A binder for this site has to solve two chemical problems at once. Part of the surface is helical, with small and greasy side chains beside polar and positively charged ones. Close by, a loop and a strand carry negative charge. Oily surface has to be covered without leaving charges unpaired.

The target is the plasmid maintenance system killer protein from an unclassified Aureimonas, and the sequence used may be just one domain of it. The binder is a nanobody, numbered here straight along its chain. Every structure and every binding effect below came out of a computer model; none was measured at the bench.

Target sequence: MDIASIRHKALQDFAQTGRSKGLPGNLVGRLRNMLAYLNAIVTTEELKLPPNFGAHQLGGDRAGIWSLTLTKNWRMTFCINEALEIEDLDLEDYH

Starting nanobody: QVQLVESGGGLVQPGRSLRLSCAASGYTLEFFRVAWYRQAPGKQRELVASINGGGRTIYADSVKGRFTISRDNGKNTVYLQMNSLKPEDTAVYYCNVGRTDYWGQGTQVTVSS

Here is the predicted structure of the unmutated complex.
Amino acid sequence: MDIASIRHKALQDFAQTGRSKGLPGNLVGRLRNMLAYLNAIVTTEELKLPPNFGAHQLGGDRAGIWSLTLTKNWRMTFCINEALEIEDLDLEDYH
Amino acid sequence: QVQLVESGGGLVQPGRSLRLSCAASGYTLEFFRVAWYRQAPGKQRELVASINGGGRTIYADSVKGRFTISRDNGKNTVYLQMNSLKPEDTAVYYCNVGRTDYWGQGTQVTVSS
């Protein structure tokens, strides 16, 4: 799937320039692997294929937002638009 | 600053080949779709081929089987191999990154006997 927009500033800088300033150092390799996977897939069903991603949609006020697990404390979140593009790609710290 | 530079255009006879390059600076192409468009005189700009971050390609019907888009992330460059060129392929060719307004200045391809 194509990445149409990135909300998180440090993640945007990483994806566009390769610079990892402002990202937790232990996440950089995981982020690259997850971004590569998102680029490679064509359907939303494929989000659930890696068992360690814990892929699911959020509920309530965040209904329709996808969540993928990076680590115990970090998630990647995004929407998928009608053109099957990834929007508002973000990083969330949840301890 | 972001720059896209197209190169490899020229004047060739029908049936010959050209290879176009789109080199980026100030922007890493790795995770983003890159597309080749063309515009002939008096016509609208049209999609020729695109390649996403995962290597998945799309071709216009008029070029399918003759043109091949590829990427080299190590050189931050996308290529368009154009085989079996026809006079109808005559245009200025442009590359574009993702959903951005980043465009190159274009490279002229002229196919004429």

In the starting model, the nanobody's first loop does most of the work. Its Phe31 covers the target's Ala15, Arg32 and Leu35, while Tyr27, Thr28 and Phe32 sit along Ala15, Gln16 and Thr17. Binder Glu30 pairs with target Arg32, and binder Arg33 with target Asp2. The second loop adds Asn52, which hydrogen-bonds to the backbone of target Asn39, and Arg56, which rests on Val42. From the third loop, Arg99 reaches Ala4 and Glu85. This design is the first incumbent, the version each edit must beat.

How does Gly53 to Ser rate as a modification to the nanobody's binding? Harmful, most likely, and by a large margin. Gly53 is in the second loop, where it just grazes target Asn39. With Ser53 the model no longer settles on a dependable arrangement, so the new contacts can't be read. One inference is that this spot has little room for even a small side chain. The incumbent stays.

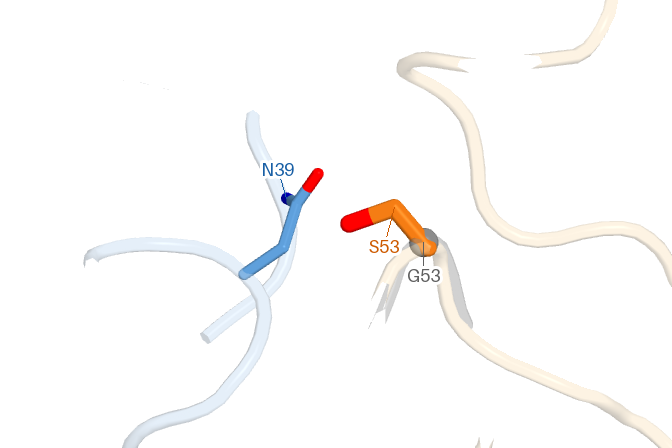
Gly53 to Ser near target Asn39, with the variant laid onto the earlier design's pose. These views use one predicted model apiece and draw its polar contacts as dashes; the text counts only contacts that most of the models share.

Should Phe31 to Tyr be avoided? Yes, the model predicts a large drop in binding. Phe31, in the first loop, covers Ala15, Arg32 and Leu35, and its backbone hydrogen-bonds to target Asn39. Tyr31 keeps the ring and adds a hydroxyl, yet the predicted complex loses its definition. Perhaps the added polar group is poorly placed against a largely greasy surface. Phe31 remains.

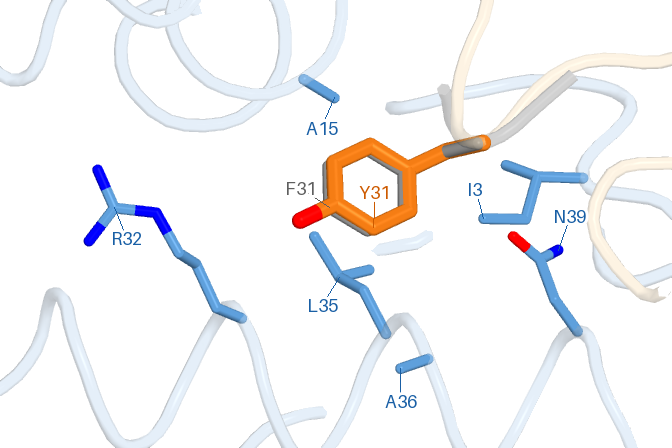
Phe31 to Tyr, shown with target residues Ala15, Arg32, Leu35 and Asn39.

Would Arg33 to Lys tighten or loosen the grip on the target? Loosen it, and badly, according to the prediction. Arg33 lies at the end of the first loop, where it packs against target Asp2 and forms a salt bridge with it. Lys33 carries the same positive charge, but no reliable pose emerges. Charge alone therefore seems not to be enough here, and the broader, flatter head of arginine may matter. Arg33 stays in the incumbent.

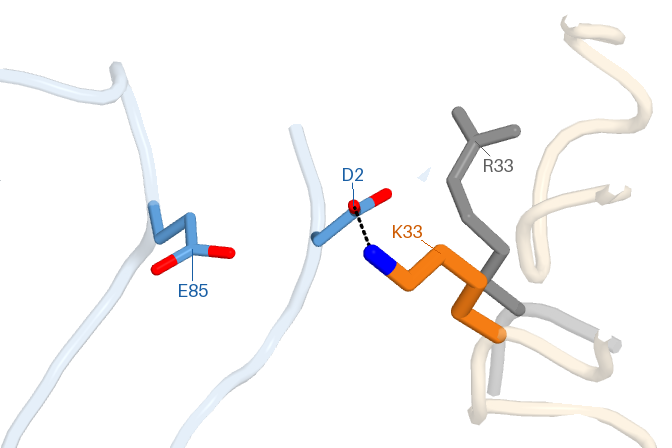
Arg33 to Lys, shown with target residues Asp2 and Glu85.

Relative to the incumbent, is the Asn52 to Ser variant a tighter or a looser binder? Looser, by prediction; the fall is clear, though not among the largest. Asn52 is in the second loop, and its side chain hydrogen-bonds to the backbone of target Asn39. Ser52 loses that bond and makes only slight contact with Asp2. The likely reason is size, since serine is shorter than asparagine. The incumbent keeps Asn52.

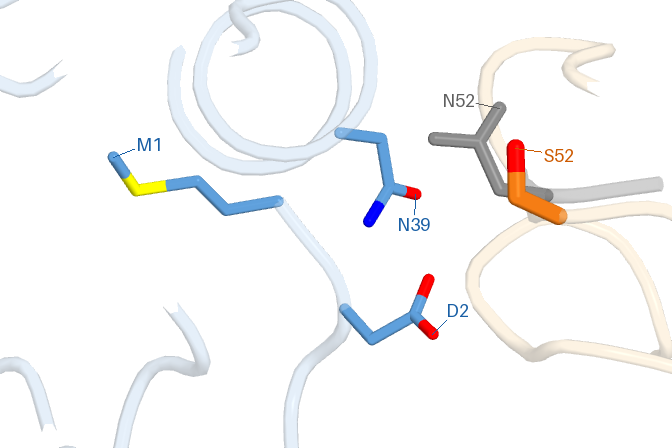
Asn52 to Ser, shown with target residues Met1, Asp2 and Asn39.

What does Tyr27 to Leu do to complex formation with the target? The complex is predicted to be strongly disfavoured. Tyr27 opens the first loop and lies against target Gln16. Leu27 is still greasy, but the model can't place the variant with any confidence. Leucine has neither an aromatic ring nor a hydroxyl, and a polar neighbour like Gln16 may favor having them. Tyr27 is retained.

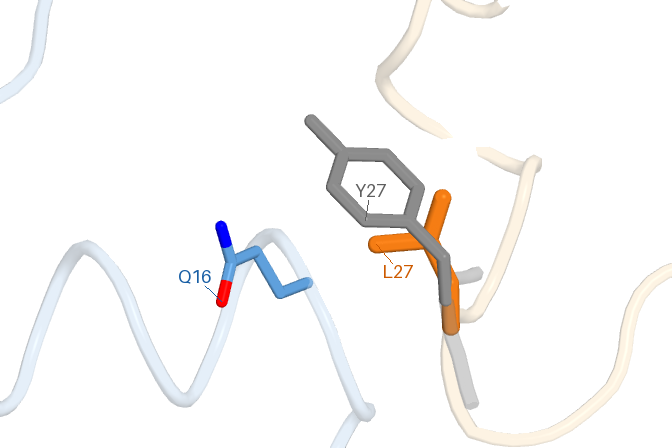
Tyr27 to Leu, shown beside target Gln16.

Thinking about Gly54 to Lys for the binder: is it worth it? Probably not; binding is predicted to fall a long way. Gly54, next to Gly53 in the second loop, makes only faint contact with target Asn39 and Ala40. Lys54 puts a long, charged chain there, and the predicted interface becomes unreliable. Bulk is the simplest suspect, though without a trustworthy pose that is a guess. The glycine stays.

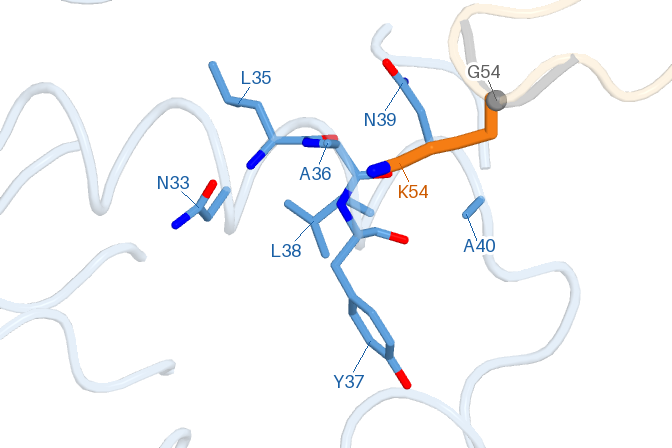
Gly54 to Lys near target residues Asn39 and Ala40, with the variant laid onto the earlier design's pose.

How does Thr28 to Met rate? Beneficial, most likely. Thr28 sits in the first loop, touching target Thr17 and sharing a backbone-to-backbone hydrogen bond with Gln16. Met28 keeps that bond and spreads its side chain over Ala15, Thr17 and Gly18. A longer, greasier side chain plausibly covers more of this surface. The edit is carried forward, and the incumbent now has Met28.

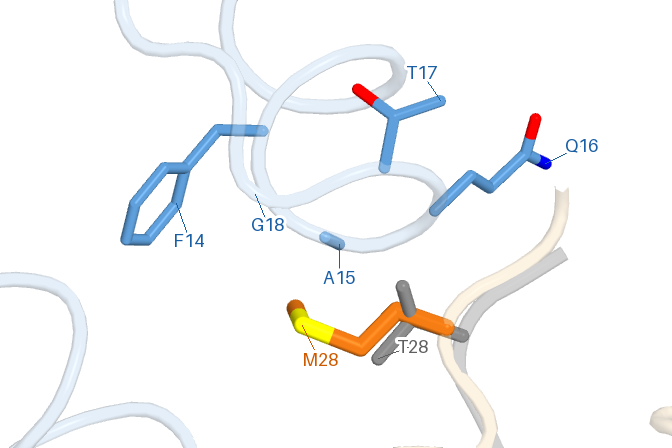
Thr28 to Met, shown with target residues Ala15, Gln16, Thr17 and Gly18.

Should Gly98 to Met be avoided? No, it is predicted to improve binding. Gly98 is in the third loop and has no steady contact with the target, and neither does Met98. The one recorded gain is next door, where Arg99 now packs on target Ala4. Met98 may help by steadying its neighbour, but the contacts don't establish that. The incumbent now carries Met28 and Met98.

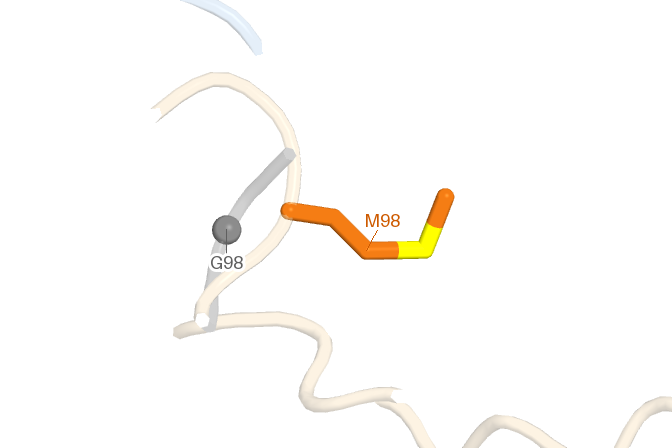
Gly98 to Met in the third loop, with no target residue close enough to be drawn.

Would Phe31 to Val together with Gly53 to Val tighten or loosen the grip? Loosen it, with a large predicted loss. Phe31 supplies the aromatic cover over Ala15, Arg32 and Leu35, while Gly53 only brushes Asn39. With valine at both positions, no dependable pose comes back. Val31 is much smaller than phenylalanine and Val53 is bulkier than glycine, so either could be to blame, and the pair can't say which. Neither edit is kept.

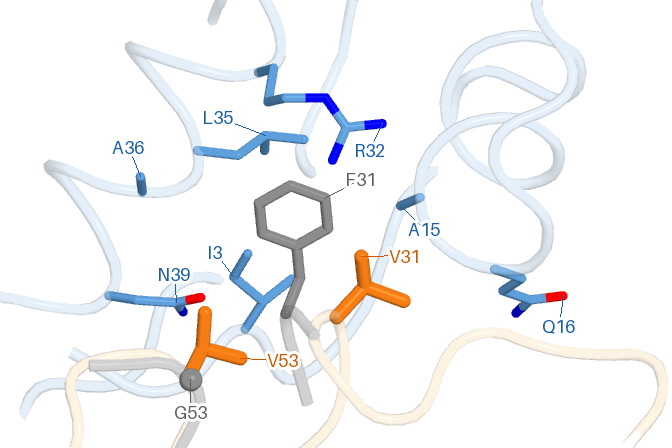
Phe31 to Val and Gly53 to Val near target residues Ala15, Arg32, Leu35 and Asn39, with the variant laid onto the earlier design's pose.

Relative to the incumbent, is the Phe31 to Ile variant tighter or looser? Much looser, the model predicts. This time the pose can be read. Ile31 still packs on target Ala15 and Leu35, and its backbone still bonds to Asn39, but the contact with Arg32 is gone. Nearby, Met28 moves off Ala15 and onto Gln16. Losing the flat aromatic face that lay against the charged Arg32 is a reasonable explanation. Phe31 holds its place.

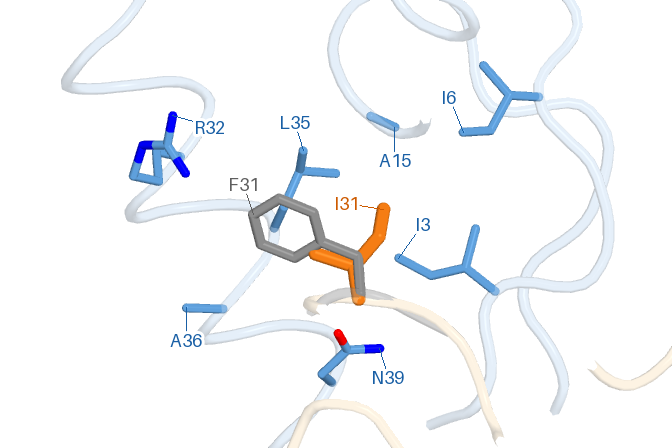
Phe31 to Ile, shown with target residues Ala15, Arg32, Leu35 and Asn39.

What is the predicted effect of Ile58 to Glu on complex formation? It should be left about as it was. Ile58 lies near the end of the second loop and makes no steady contact with the target. Glu58 makes none either, which fits a change with little effect, even though a greasy side chain has become a charged one. With no gain to bank, the incumbent keeps Ile58.

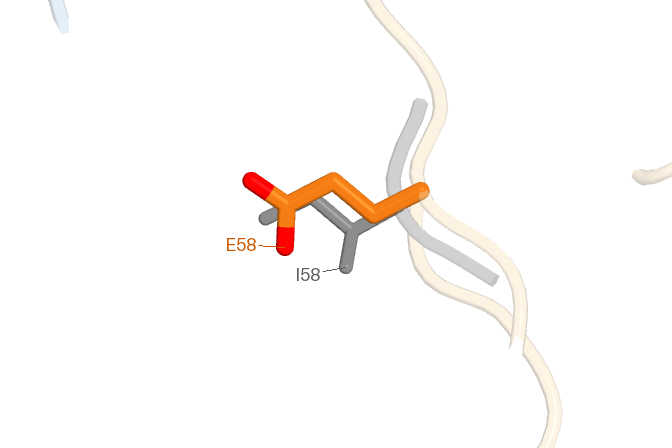
Ile58 to Glu in the second loop, with no target residue close enough to be drawn.

Is Phe32 to Leu worth trying? Probably not; a large fall in binding is predicted. In the incumbent, Phe32 packs on target Ile6, Ala15 and Gln16. Leu32 holds none of them steadily, and the neighbouring Phe31 loses its backbone hydrogen bond to Asn39. Leucine is greasy too, so what seems to be missing is the size and flatness of the aromatic ring. Phe32 stays.

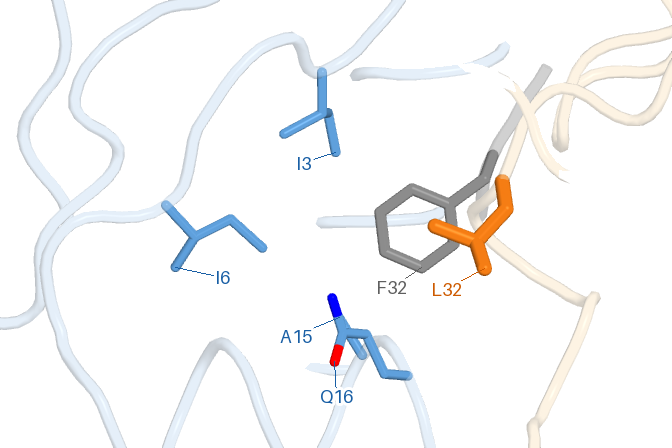
Phe32 to Leu, shown with target residues Ile6, Ala15 and Gln16.

How does the pair Phe31 to Asp and Arg56 to Tyr rate? Harmful, most likely, and severely so. Phe31 covers Ala15, Arg32 and Leu35, and Arg56, in the second loop, packs on Val42. With both replaced, the model finds no arrangement it can trust. Asp31 would set a small negative charge where a greasy ring had been, a poor match for Ala15 and Leu35, but the share owed to Tyr56 is unknown. Both edits are dropped.

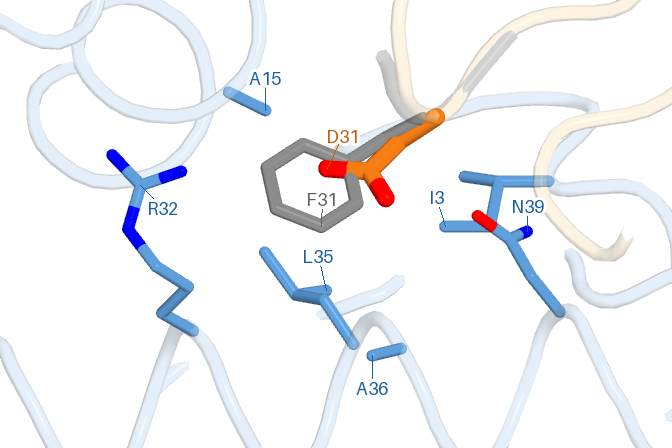
Phe31 to Asp near target residues Ala15, Arg32, Leu35 and Asn39, with the variant laid onto the earlier design's pose.

Should Gly26 to Tyr with Asn52 to Asp be avoided? Yes, binding is predicted to drop sharply. Gly26, just before the first loop's Tyr27, only skims Gln16 and Thr17, and Tyr26 adds no more than a light touch on Thr17. In the incumbent, Asn52 hydrogen-bonds to Asp2 and to the backbone of Asn39. Asp52 loses both and brings a negative charge close to Asp2, a likely source of repulsion. Arg56 picks up hydrogen bonds to the backbone of Asn39, Ala40 and Ile41, but Met28 loses Ala15 and Phe32 loses Ile6. The blame can't be divided between the two edits, and neither is adopted.

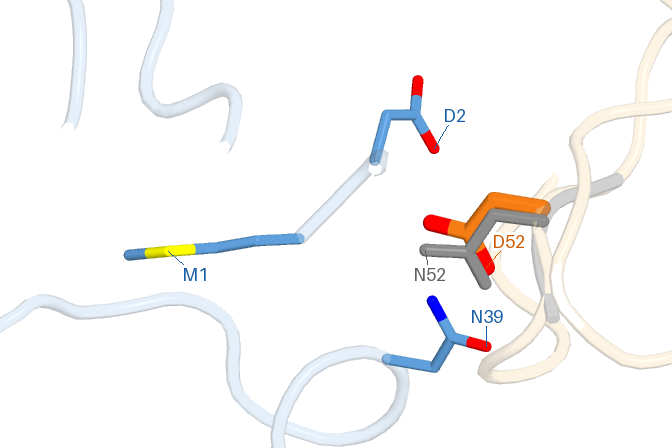
Asn52 to Asp, shown with target residues Met1, Asp2 and Asn39.

Would Gly53 to Ala and Arg99 to Asn, made together, tighten or loosen the grip? Loosen it, by a wide predicted margin. Ala53 does pack on Asn39, where Gly53 hardly reached. Asn99 still touches Ala4 but gives up the salt bridge that Arg99 made with Glu85, and Asn52 loses its hydrogen bond to Asp2. An uncharged side chain can't replace that ionic pairing, which probably contributes, though Ala53 may share the blame. The incumbent is unchanged.

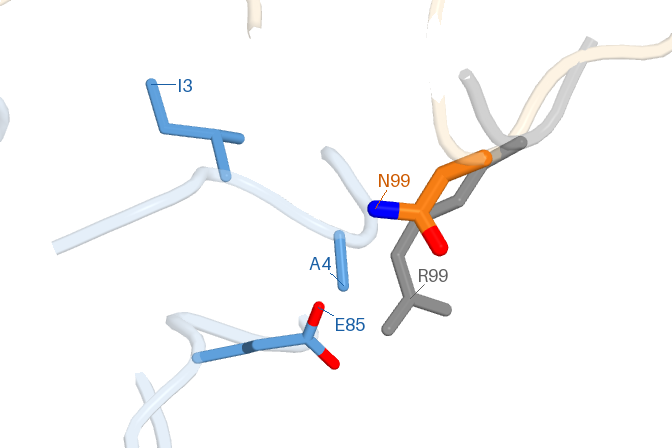
Arg99 to Asn, shown with target residues Ala4 and Glu85.

Relative to the incumbent, is the variant with Tyr27 to Ser and Gly53 to Gln tighter or looser? Far looser, by prediction. Tyr27 rests on Gln16, and Gly53 lies lightly by Asn39. Once both are changed, the pose can't be relied on. Ser27 is too small to offer the cover tyrosine gave, and Gln53 adds bulk beside Asn39; either might do the damage. Tyr27 and Gly53 both remain.

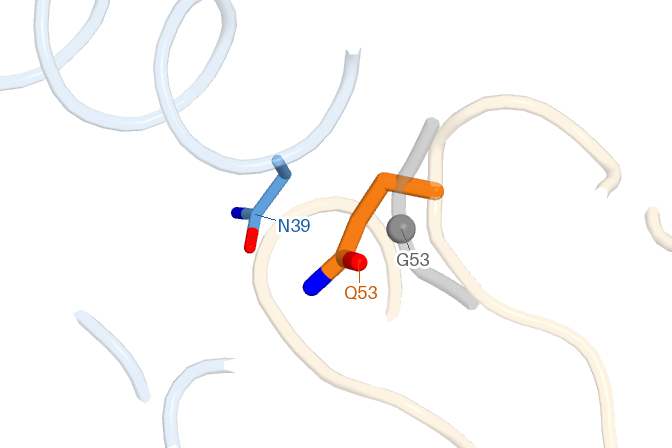
Gly53 to Gln, shown beside target Asn39.

What do Phe31 to Trp and Arg99 to Tyr, made together, do to complex formation? The complex is predicted to be favoured over the incumbent's. Trp31 keeps Phe31's contacts with Ala15, Arg32 and Leu35, along with the backbone bond to Asn39, and extends onto Ala36. Tyr99 gives up Arg99's salt bridge with Glu85 but hydrogen-bonds to both Asp2 and Glu85 and packs on them and on Ala4. Met28 trades Ala15 for Gln16. Wider aromatic cover may explain the gain, but the edits were not separated, so neither earns the credit alone. Both go forward, joining Met28 and Met98.

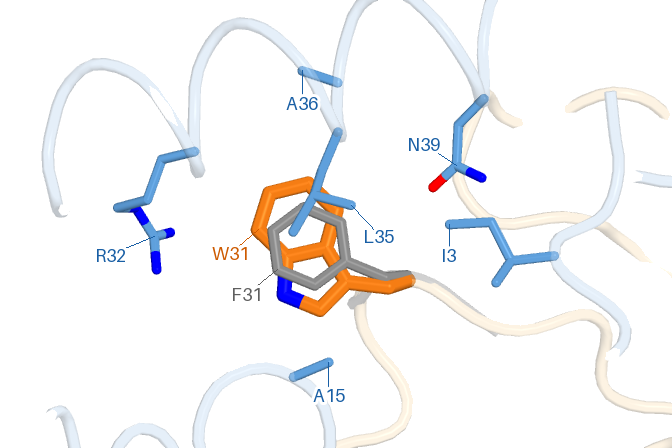
Phe31 to Trp, shown with target residues Ala15, Arg32, Leu35, Ala36 and Asn39.

Are Gly54 to Gln and Tyr99 to Val worth making together? Probably not; a large loss of binding is predicted. Gly54 makes slight contact with Asn39 and Ala40, while Tyr99 bonds to Asp2 and Glu85. The variant gives no dependable pose. Val99 has no polar group with which to hydrogen-bond to those acids, a plausible part of the loss, but Gln54 may matter as well. The incumbent keeps Gly54 and Tyr99.

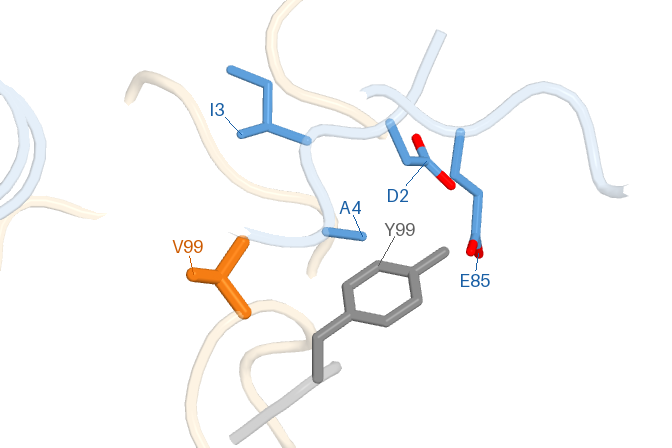
Tyr99 to Val, shown with target residues Asp2, Ala4 and Glu85.

How does Tyr27 to Glu rate? Harmful, most likely, with a large drop. Yet Glu27 still packs on target Gln16, as Tyr27 did, so the listed contacts don't account for the result. A charged chain in place of an aromatic one is the obvious difference, and that may be the cost. Tyr27 stays.

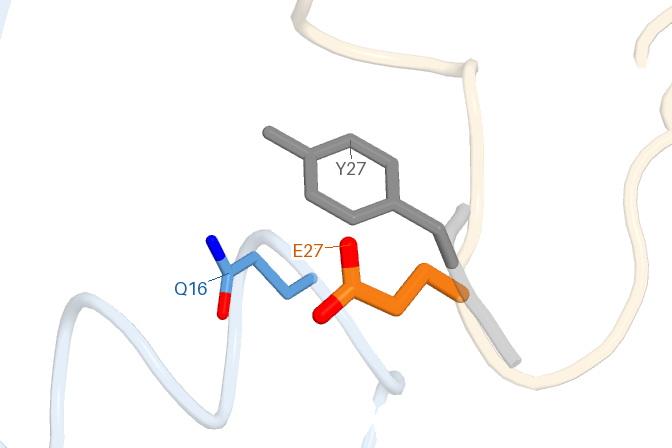
Tyr27 to Glu, shown beside target Gln16.

The best design overall therefore carries four changes from the start: Thr28 to Met, Phe31 to Trp, Gly98 to Met and Arg99 to Tyr. It is predicted to bind far better than the starting nanobody, and its modelled interface is a confident one.

Final nanobody: QVQLVESGGGLVQPGRSLRLSCAASGYMLEWFRVAWYRQAPGKQRELVASINGGGRTIYADSVKGRFTISRDNGKNTVYLQMNSLKPEDTAVYYCNVMYTDYWGQGTQVTVSS

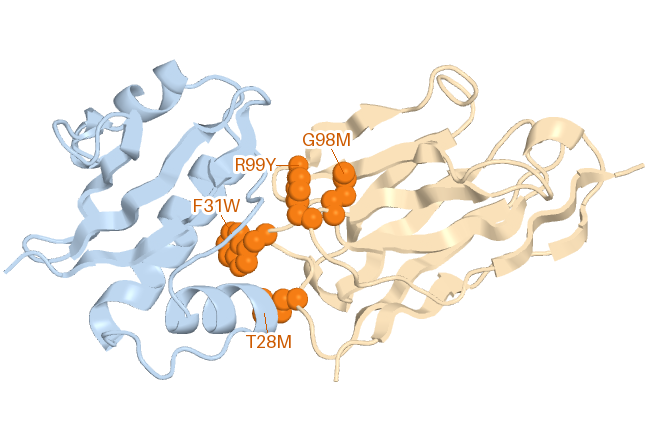
The whole final complex, target in pale blue and nanobody in pale orange, with the side chains that differ from the start as orange spheres.

What does this target want from a binder? The predictions favor a first loop rich in aromatic side chains. Position 31 needs a large, greasy ring over Ala15, Arg32 and Leu35: phenylalanine serves, and tryptophan appears in the best design, though it was only tried alongside Tyr99. Tyrosine and isoleucine each fall far short there. Position 32 favors phenylalanine over leucine, and position 27 favors tyrosine over leucine or glutamate. At position 28, a long, greasy methionine does better than threonine.

Around the target's acids, the needs are more exact. Arg33 pairs with Asp2, and lysine is not an adequate stand-in. Asn52 reaches the backbone of Asn39; serine is predicted to be weaker, and aspartate, tested only in a pair, risks repulsion from Asp2. Position 99 works with arginine, or with a tyrosine that can hydrogen-bond to Asp2 and Glu85. Asparagine and valine fared badly there, but always with a second edit.

The predictions also favor leaving Gly53 and Gly54 alone: serine at 53 and lysine at 54 are each costly by themselves, and no other replacement at either position appeared in a better design. Position 58, away from the contacts, tolerates a change without rewarding it. Methionine at 98 helps for reasons the contacts leave open. Glu30, which pairs with Arg32, was never varied, and Arg56 was changed only alongside Phe31, so their importance is still an inference from the model.